Changing an antibody against a SnoaL-like protein

The target is a SnoaL-like domain-containing protein from Paenibacillaceae: MMSREMKDMIDSYVQAYNTFDIEGMMSFLHDDITFRNIAGGEITTQTQGIQQFRELAQQSAAMFAVRCQTITGYNMSDNCIEVGITYTGTFAVDLPNGYKSGERLELTGTSKFKIADDKIILIEDYS

The starting antibody Fv, numbered sequentially along its heavy (H:) and light (L:) chains, with target residues left unprefixed: VH: QVQLQQSGAELVRPGTSVKVSCKASGYNFTKSFIEWIKQRPGQGLEWIGVIFPGNGKANYNEKFRVKATLTADKSSSTAYMQLSSLTSDDSAVYFCARGAGDYWGQGTLVTVSA VL: DIVMTQAAPSVPVTPGESVSISCRSSKSLSKFYEPSEIFWFLQRPGQSPQVLIYRHSKRASGVPDRFSGSGSGTAFTLRISRVEAEDVGVYYCMQVTMIFGTFGSGTRLEIK

Modelled complex:
Amino acid sequence: MMSREMKDMIDSYVQAYNTFDIEGMMSFLHDDITFRNIAGGEITTQTQGIQQFRELAQQSAAMFAVRCQTITGYNMSDNCIEVGITYTGTFAVDLPNGYKSGERLELTGTSKFKIADDKIILIEDYS
Amino acid sequence: QVQLQQSGAELVRPGTSVKVSCKASGYNFTKSFIEWIKQRPGQGLEWIGVIFPGNGKANYNEKFRVKATLTADKSSSTAYMQLSSLTSDDSAVYFCARGAGDYWGQGTLVTVSA
Amino acid sequence: DIVMTQAAPSVPVTPGESVSISCRSSKSLSKFYEPSEIFWFLQRPGQSPQVLIYRHSKRASGVPDRFSGSGSGTAFTLRISRVEAEDVGVYYCMQVTMIFGTFGSGTRLEIK
Repeated sequence: MMSREMKDMIDSYVQAYNTFDIEGMMSFLHDDITFRNIAGGEITTQTQGIQQFRELAQQSAAMFAVRCQTITGYNMSDNCIEVGITYTGTFAVDLPNGYKSGERLELTGTSKFKIADDKIILIEDYS
Repeated sequence: QVQLQQSGAELVRPGTSVKVSCKASGYNFTKSFIEWIKQRPGQGLEWIGVIFPGNGKANYNEKFRVKATLTADKSSSTAYMQLSSLTSDDSAVYFCARGAGDYWGQGTLVTVSA
Repeated sequence: DIVMTQAAPSVPVTPGESVSISCRSSKSLSKFYEPSEIFWFLQRPGQSPQVLIYRHSKRASGVPDRFSGSGSGTAFTLRISRVEAEDVGVYYCMQVTMIFGTFGSGTRLEIK
């Protein structure tokens, strides 16, 4: 897959995320997708396969009224894309961790994507 | 005023099931999580799991994944916890709490045995 | 899977004095994407637990300012100044994510 096609795929995936389009997000994913959330150097969440990732994505989407990932830069290599991400979100619900509906979250981080068979097969979110 | 009212004490036999209720009032039931907590006599608190009544999705402590089933009924603003295949180790007080732990039910004593 | 440890099972105190109750997590708490927060609860004899501190250091409604929470990384502290007889009970720390929680083992506050 050409570098421009990979960039366009990642941009489209993020747009689907930002618009709460869960099946739009899934359409870019390999059936064997691995997802990892890594915080402070440790895996805090991991899924294997598209069904587990869909369930995680649905749960996460239900917690936000507004969410937006903005890509701040790309570092591309053979079938691998690393992006800087600015994340903003507003909670739709009161959460067990004490965050309230209407509270805003702002974060920065990076995401790593790997491509196989013209689909995203790995997502790792680092913060 | 936020209130969580739990069902009364249960005396049950081993190998059966029991269902504890937690009726919520004074807030929007579908916009906040309900947690469940176990406490055996003289013991500390154990987190069982949580349910979001807005979508019915539950998440469990792995220790309780097979033992407990969490459900919620939006029309009655009531959360439920069912415990299956009861043994004496399940004898405890069970609490429900609103997700941030700011409101707790009064607890439900479950006694397994004669 | 985070383990929350309260190394002291009990702490004796003389009324009017100050006391600190410690809590450690087995790994650093997440602060991004899935923020994890520390809560402190008091359970008085025969009662349901009540929240004292949420989100590391915020006092819950109605909690006197002699209760304060602090800490970062893996080490967290509840401080109680000018301890009163009504403060007797078991204190629990709790780590809470968006969808999971873990209680510490508890520390009993006892009057000498």

Every structure and binding outcome here comes from computation rather than experiment.

Do H:Phe33Asp and L:Ser30Ile cost anything in binding? Yes, binding is predicted to weaken. In CDR-H1, H:Phe33 rests against Met63, Leu95 and Pro96, and aspartate keeps only Pro96. In CDR-L1, position 30 trades a faint contact with Ala39 for packing against Ser127. Putting a charge on a hydrophobic patch is a plausible cause, though either change could be responsible.

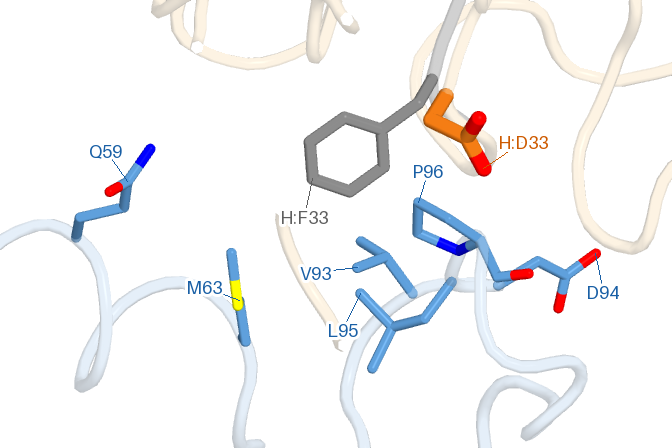
H:Phe33Asp near Met63, Leu95 and Pro96, with the old side chain gray, the new one orange and target residues blue. The close-ups each come from a single predicted structure, whose polar contacts are dashed; the text counts only contacts that most of the models share.

Does H:Lys31Glu improve binding? No, the prediction is roughly neutral. This CDR-H1 residue makes a backbone-to-backbone hydrogen bond with Asp94 both before and after. That bond needs no particular side chain, which probably explains why reversing the charge matters so little.

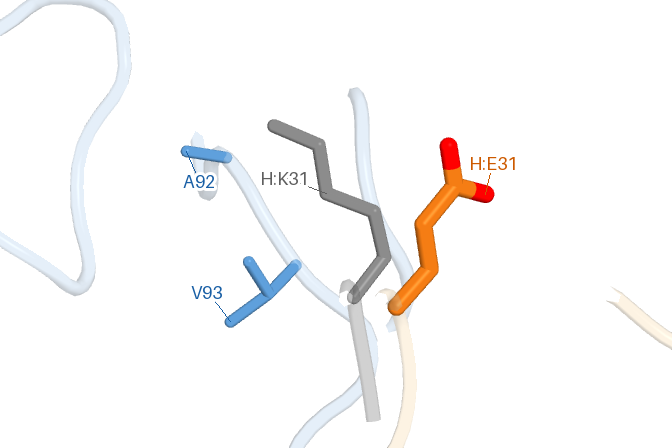
H:Lys31Glu with Ala92 and Val93.

Are H:Gly99Lys and L:Phe39Trp a gain, a loss or a wash? A large predicted loss. H:Gly99 in CDR-H3 originally grazes Leu95 and Pro96, while L:Phe39 in CDR-L1 lies against Asn97. The variant yields no reliable model of the complex, so there are no new contacts to read. Both changes add bulk beside the same target loop, and crowding is one possible explanation.

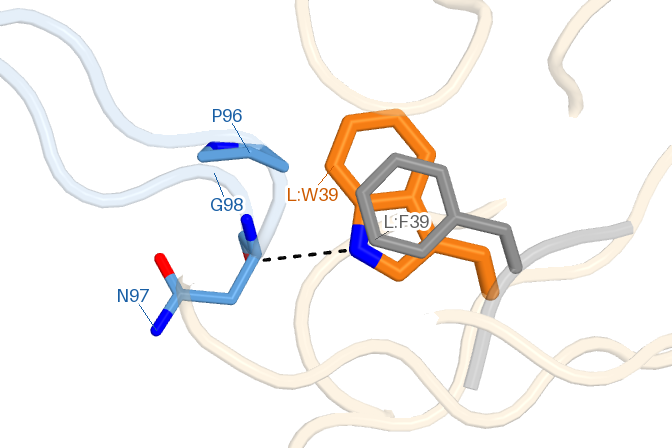
L:Phe39Trp with Pro96, Asn97 and Gly98.

Are H:Ala100Ile and L:Pro35Phe likely to harm binding? No, they are predicted to be neutral. In CDR-H3, isoleucine presses against Gly98, where alanine only brushes the loop. In CDR-L1, phenylalanine keeps proline's backbone hydrogen bond to Asn97 and exchanges Tyr99 for Phe64, Tyr87, Leu105 and Leu107. That hydrophobic company suits a ring, yet brings no net benefit. The changes may offset each other, but the contacts do not settle it.

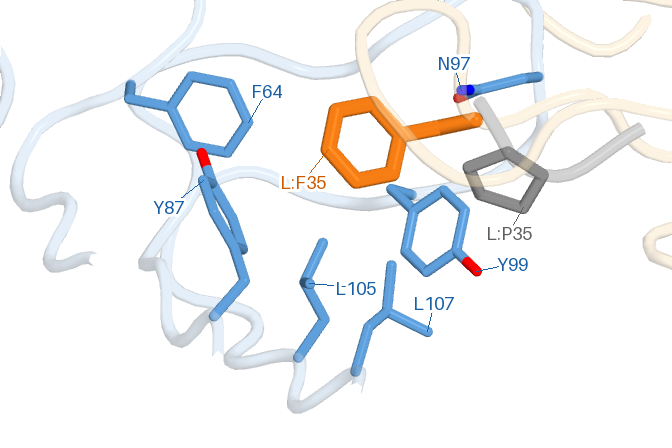
L:Pro35Phe among Phe64, Tyr87, Leu105 and Leu107.

Is there a binding cost to H:Lys57Arg and L:Phe32Trp? No, the model shows a gain, and this variant becomes the incumbent. In CDR-L1, L:Phe32 contacts Leu107 and Ser127. Tryptophan spreads across Ile85, Thr108, Gly109, Asp125 and Ser127, with a hydrogen bond to Asp125 and a backbone one to Ser127. In CDR-H2, arginine only skims Gln58 and Gln59, whereas lysine sits against Gln59. The broad indole, with its hydrogen-bond donor, looks the likelier contributor, although neither change is tested alone.

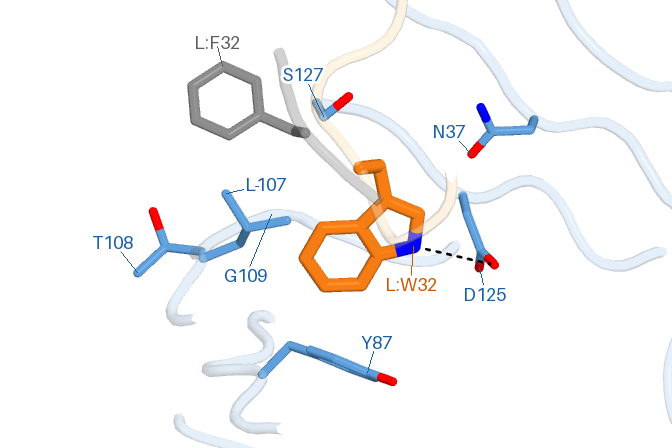
L:Phe32Trp with Leu107, Gly109, Asp125 and Ser127.

Do L:Lys27Phe and L:Glu37Asp improve binding? No, they make predicted binding far worse. Both lie in CDR-L1. Phenylalanine settles against Ala39, Glu42 and Thr44, replacing lysine's light contact with Glu42 and Ile43. L:Glu37 packs with Asn97 and Tyr99 and hydrogen-bonds to Tyr99, but aspartate hardly reaches Asn97. L:Ser30 also loses its hydrogen bond to Asn37. The shorter acid probably cannot span the gap, and removing a positive charge near Glu42 may add to the damage.

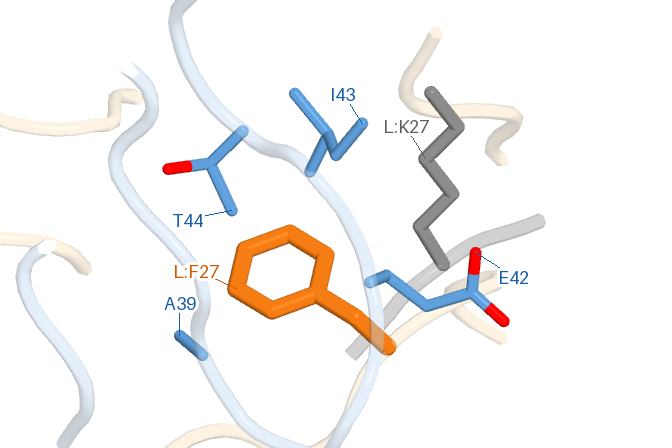
L:Lys27Phe with Ala39, Glu42 and Thr44.

What about H:Ala100Lys and L:Ser28Tyr: gain, loss or wash? A predicted loss. The lysine leans on Gly98 but brings its charge close to the target's Lys100, even as H:Arg98 ceases to do so. In CDR-L1, tyrosine turns serine's faint contacts into packing against Ala39 and Gly40. Charge repulsion or a poorly accommodated ring could each outweigh the added contact.

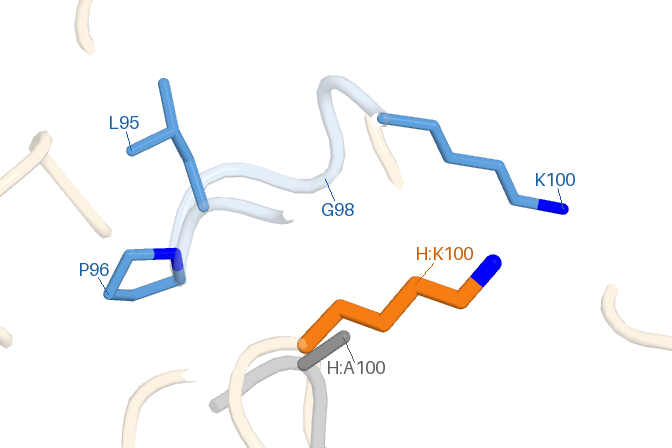
H:Ala100Lys with Pro96, Gly98 and the target's Lys100.

Is H:Phe33Thr likely to be harmful? No, its expected effect is neutral. Threonine gives up Met63, retains Leu95 and Pro96, and adds a backbone-to-backbone hydrogen bond with Asp94. H:Glu35 and H:Phe52 pick up contacts nearby. The ring therefore seems dispensable, and the earlier aspartate variant may have suffered from its charge, its loss of Leu95 or its accompanying change.

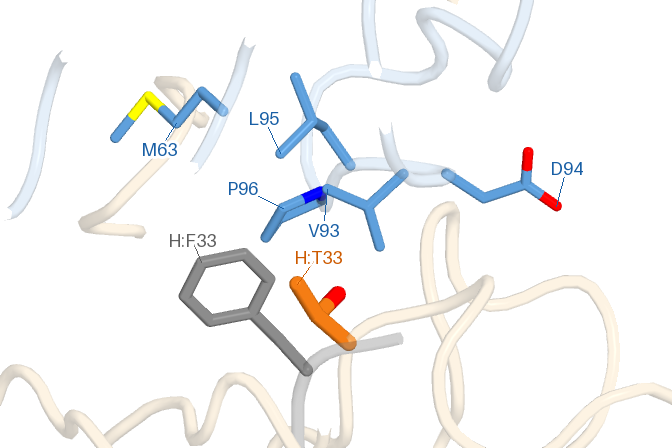
H:Phe33Thr with Met63, Asp94, Leu95 and Pro96.

Does L:Thr97Ser cost any binding? No, predicted binding holds, and the incumbent stays. Both residues make only glancing contact with Pro96 and Asn97 from CDR-L3, so threonine's extra methyl group apparently does little here.

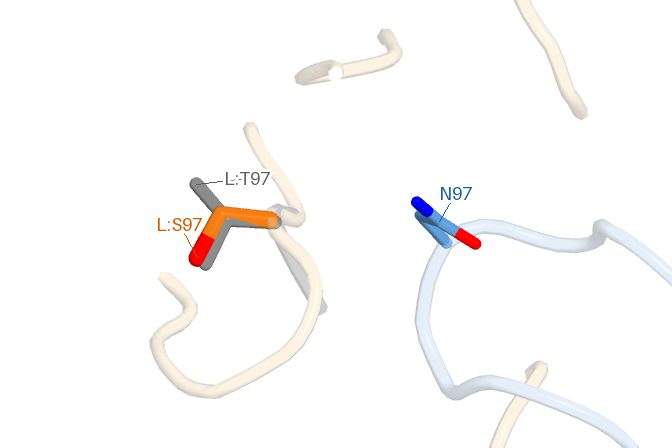
L:Thr97Ser beside Asn97.

Do H:Ala100Val and L:Lys31Ile improve binding? No, the prediction worsens. Valine brushes Leu95, Pro96 and Gly98 just as alanine does. In CDR-L1, isoleucine loses lysine's slight contacts with Ala39, Leu107 and Ser127. Neither hydrophobic replacement finds anything new to cover, but such small contact differences do not really explain the decline.

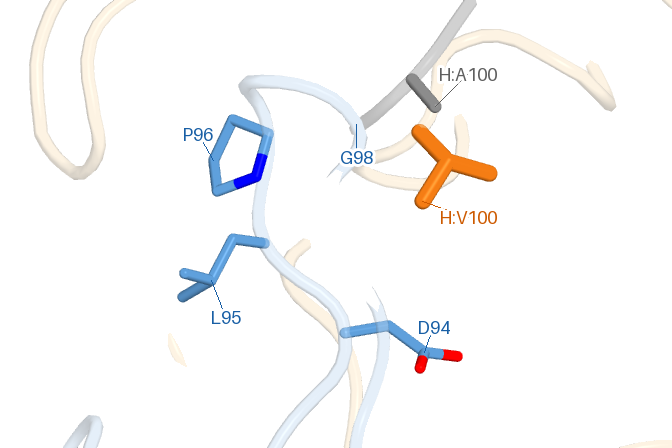
H:Ala100Val with Leu95, Pro96 and Gly98.

Is L:Pro35Leu a gain, a loss or a wash? A predicted gain, making this the new incumbent. Leucine preserves the backbone hydrogen bond to Asn97 and shifts the packing from Tyr99 to Phe91 and Leu105. New backbone hydrogen bonds also join H:Ala100 to Pro96 and L:Trp32 to Asn37. This single change earns the credit, probably because leucine fits the hydrophobic site and lets its neighbors settle. The earlier phenylalanine variant reaches Leu105 too without gaining, so shape may matter as well as hydrophobicity.

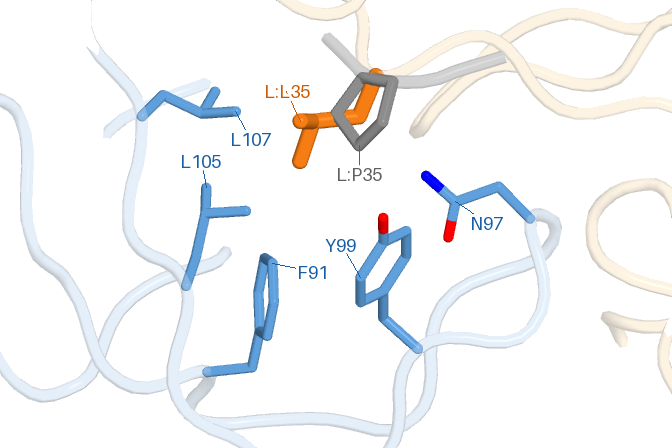
L:Pro35Leu with Phe91, Asn97 and Leu105.

Is L:Ile99Val likely to hurt? No, it is modelled as neutral. The smaller side chain still lies against Gln59 from CDR-L3, so valine seems large enough. L:Trp32 loses hydrogen bonds to Asn37 and Asp125 without an evident penalty, which suggests that those bonds are not essential.

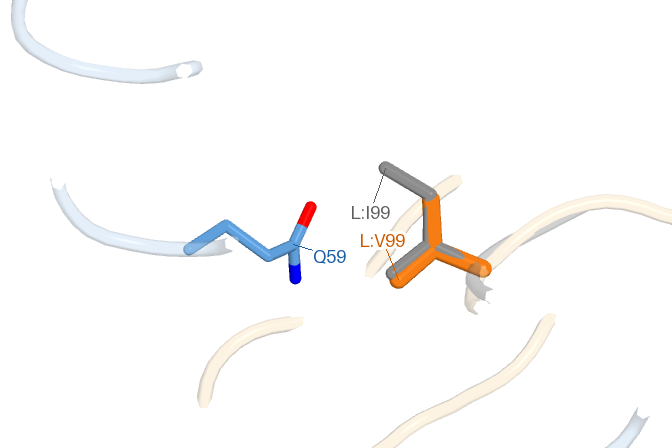
L:Ile99Val beside Gln59.

Do L:Glu34His and L:Ile99Gln cost anything? Yes, some predicted binding is lost. In CDR-L1, L:Glu34 hydrogen-bonds to Thr44 and Thr45, while histidine merely rests against Thr44. Glutamine at L:99 retains only a trace of the Gln59 contact. Hydrogen bonds from H:Ala100, L:Lys27 and L:Ser30 also disappear. A carboxylate seems better matched to the two threonines, though the two changes cannot be separated.

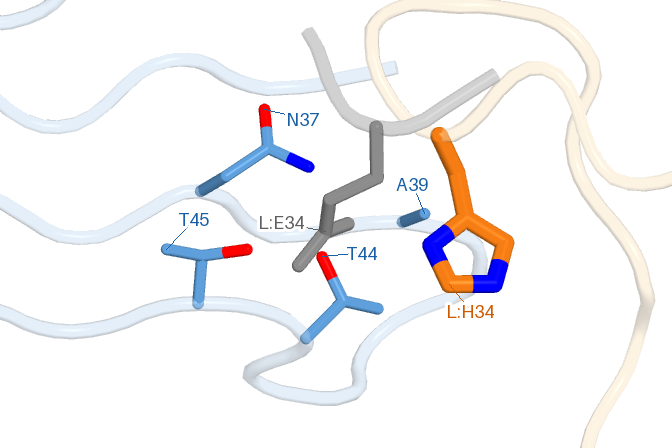
L:Glu34His with Thr44 and Thr45.

Do H:Ala100Met and L:Leu35Thr improve binding? No, computed binding is worse. Methionine contacts Gly98 but forfeits the backbone hydrogen bond to Pro96. Threonine keeps the bond to Asn97, yet abandons Phe91 and Leu105 for Tyr99, much like the original proline. It is probably too short and polar to do leucine's job, although methionine may share the blame.

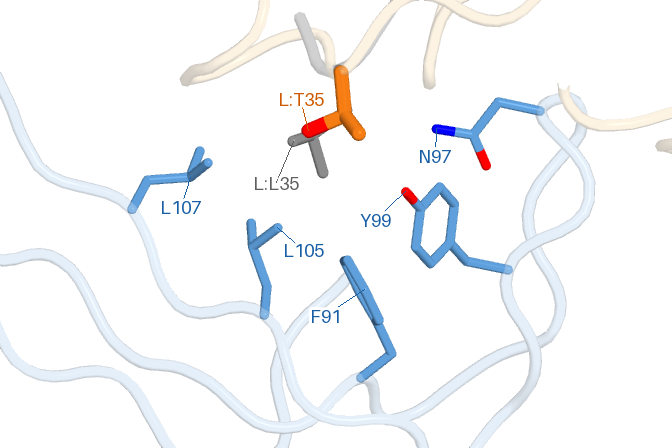
L:Leu35Thr with Phe91, Tyr99 and Leu105.

And L:Ser28Asn: gain, loss or wash? The model indicates a loss. Serine grazes Ala39, Gly40 and Thr44, while asparagine has no stable target contact. Three neighboring hydrogen bonds vanish: L:Lys27 to the Ile43 backbone, and both L:Ser30 and L:Trp32 to Asn37. A small residue here may help position CDR-L1, which would also fit the decline with tyrosine.

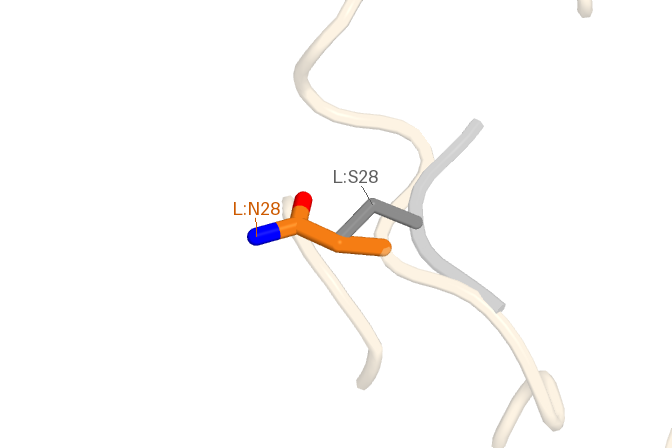
L:Ser28Asn, with the old binder laid onto the new pose and no target residue close enough to draw.

Are H:Phe52Leu and L:Tyr33Asn likely to be harmful? No, they are predicted to help, and the incumbent now carries both. In CDR-H2, leucine maintains phenylalanine's contact with Val93. In CDR-L1, asparagine gives up tyrosine's packing against Phe35 and Leu56 and hydrogen-bonds to Asn37 and Asp125, the partners whose bonds L:Trp32 now loses. H:Asn55 and H:Arg57 gain hydrogen bonds to Gln59, while H:Ala100 loses its bond to Pro96. An amide, able to donate and accept, plausibly suits this polar spot, but the gain belongs to the pair.

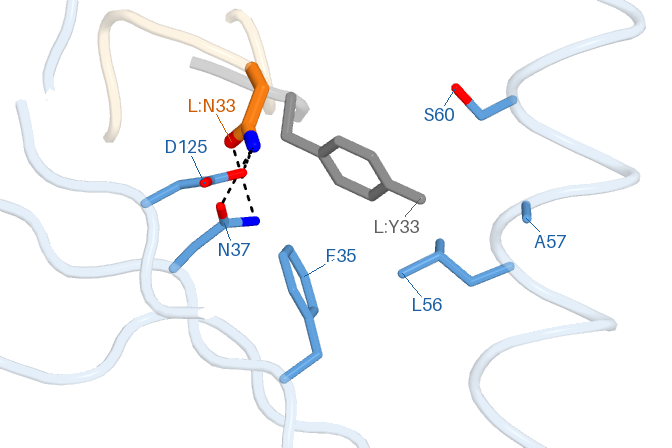
L:Tyr33Asn with Phe35, Asn37, Leu56 and Asp125.

Do H:Val50Pro and H:Asn59Tyr cost any binding? Yes, the predicted loss is large. Both sit in CDR-H2. Proline loses valine's slight contact with Pro96, and tyrosine replaces a hydrogen bond to the target's Gln59 with simple packing. H:Asn55 and H:Arg57 lose their bonds to Gln59 too. The bulky ring may disrupt this polar network, or proline may distort the backbone supporting it.

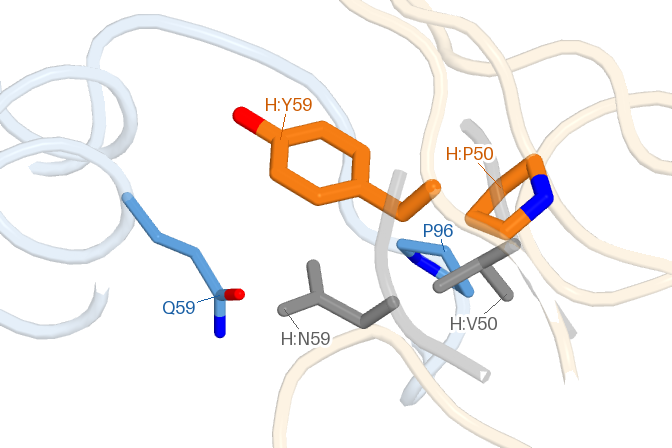
H:Asn59Tyr and H:Val50Pro with Gln59 and Pro96.

The best design carries H:Phe52Leu, H:Lys57Arg, L:Phe32Trp, L:Tyr33Asn and L:Pro35Leu. It is predicted to bind far better than the start, with a confidently modelled interface.

Its sequence is: VH: QVQLQQSGAELVRPGTSVKVSCKASGYNFTKSFIEWIKQRPGQGLEWIGVILPGNGRANYNEKFRVKATLTADKSSSTAYMQLSSLTSDDSAVYFCARGAGDYWGQGTLVTVSA VL: DIVMTQAAPSVPVTPGESVSISCRSSKSLSKWNELSEIFWFLQRPGQSPQVLIYRHSKRASGVPDRFSGSGSGTAFTLRISRVEAEDVGVYYCMQVTMIFGTFGSGTRLEIK

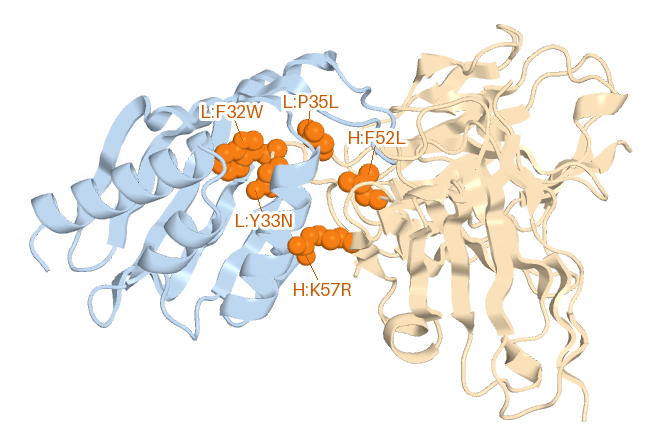
The final complex, with the target pale blue, the binder pale orange and side chains that differ from the start as orange spheres.

The predictions favor a CDR-L1 that matches the target's strands residue by residue. That means a broad aromatic at L:32 over Ile85, Tyr87, Leu107 and Gly109, an amide at L:33 for Asn37 and Asp125, and glutamate at L:34 for Thr44 and Thr45. The best-supported choice is leucine at L:35, against Phe91 and Leu105.

Along the target loop from Val93 to Tyr99, the favored designs keep uncharged side chains at H:33 and H:52, the full reach of L:Glu37, and L:Arg55, which forms a salt bridge with nearby Glu103. At the helix, they offer Gln58 and Gln59 hydrogen-bonding partners at H:55, H:57 and H:59, and cover Met63 with L:Met98 and L:Ile99.

The predictions argue against enlarging L:Ser28. Less certainly, because these changes come in pairs, they also discourage bulk at H:99 and L:39, an acid at H:33, a shorter acid at L:37, and proline at H:50 or a ring at H:59. Enlarging H:Ala100 never accompanies a predicted gain, and extra contact appears useful only when it spares the surrounding fit.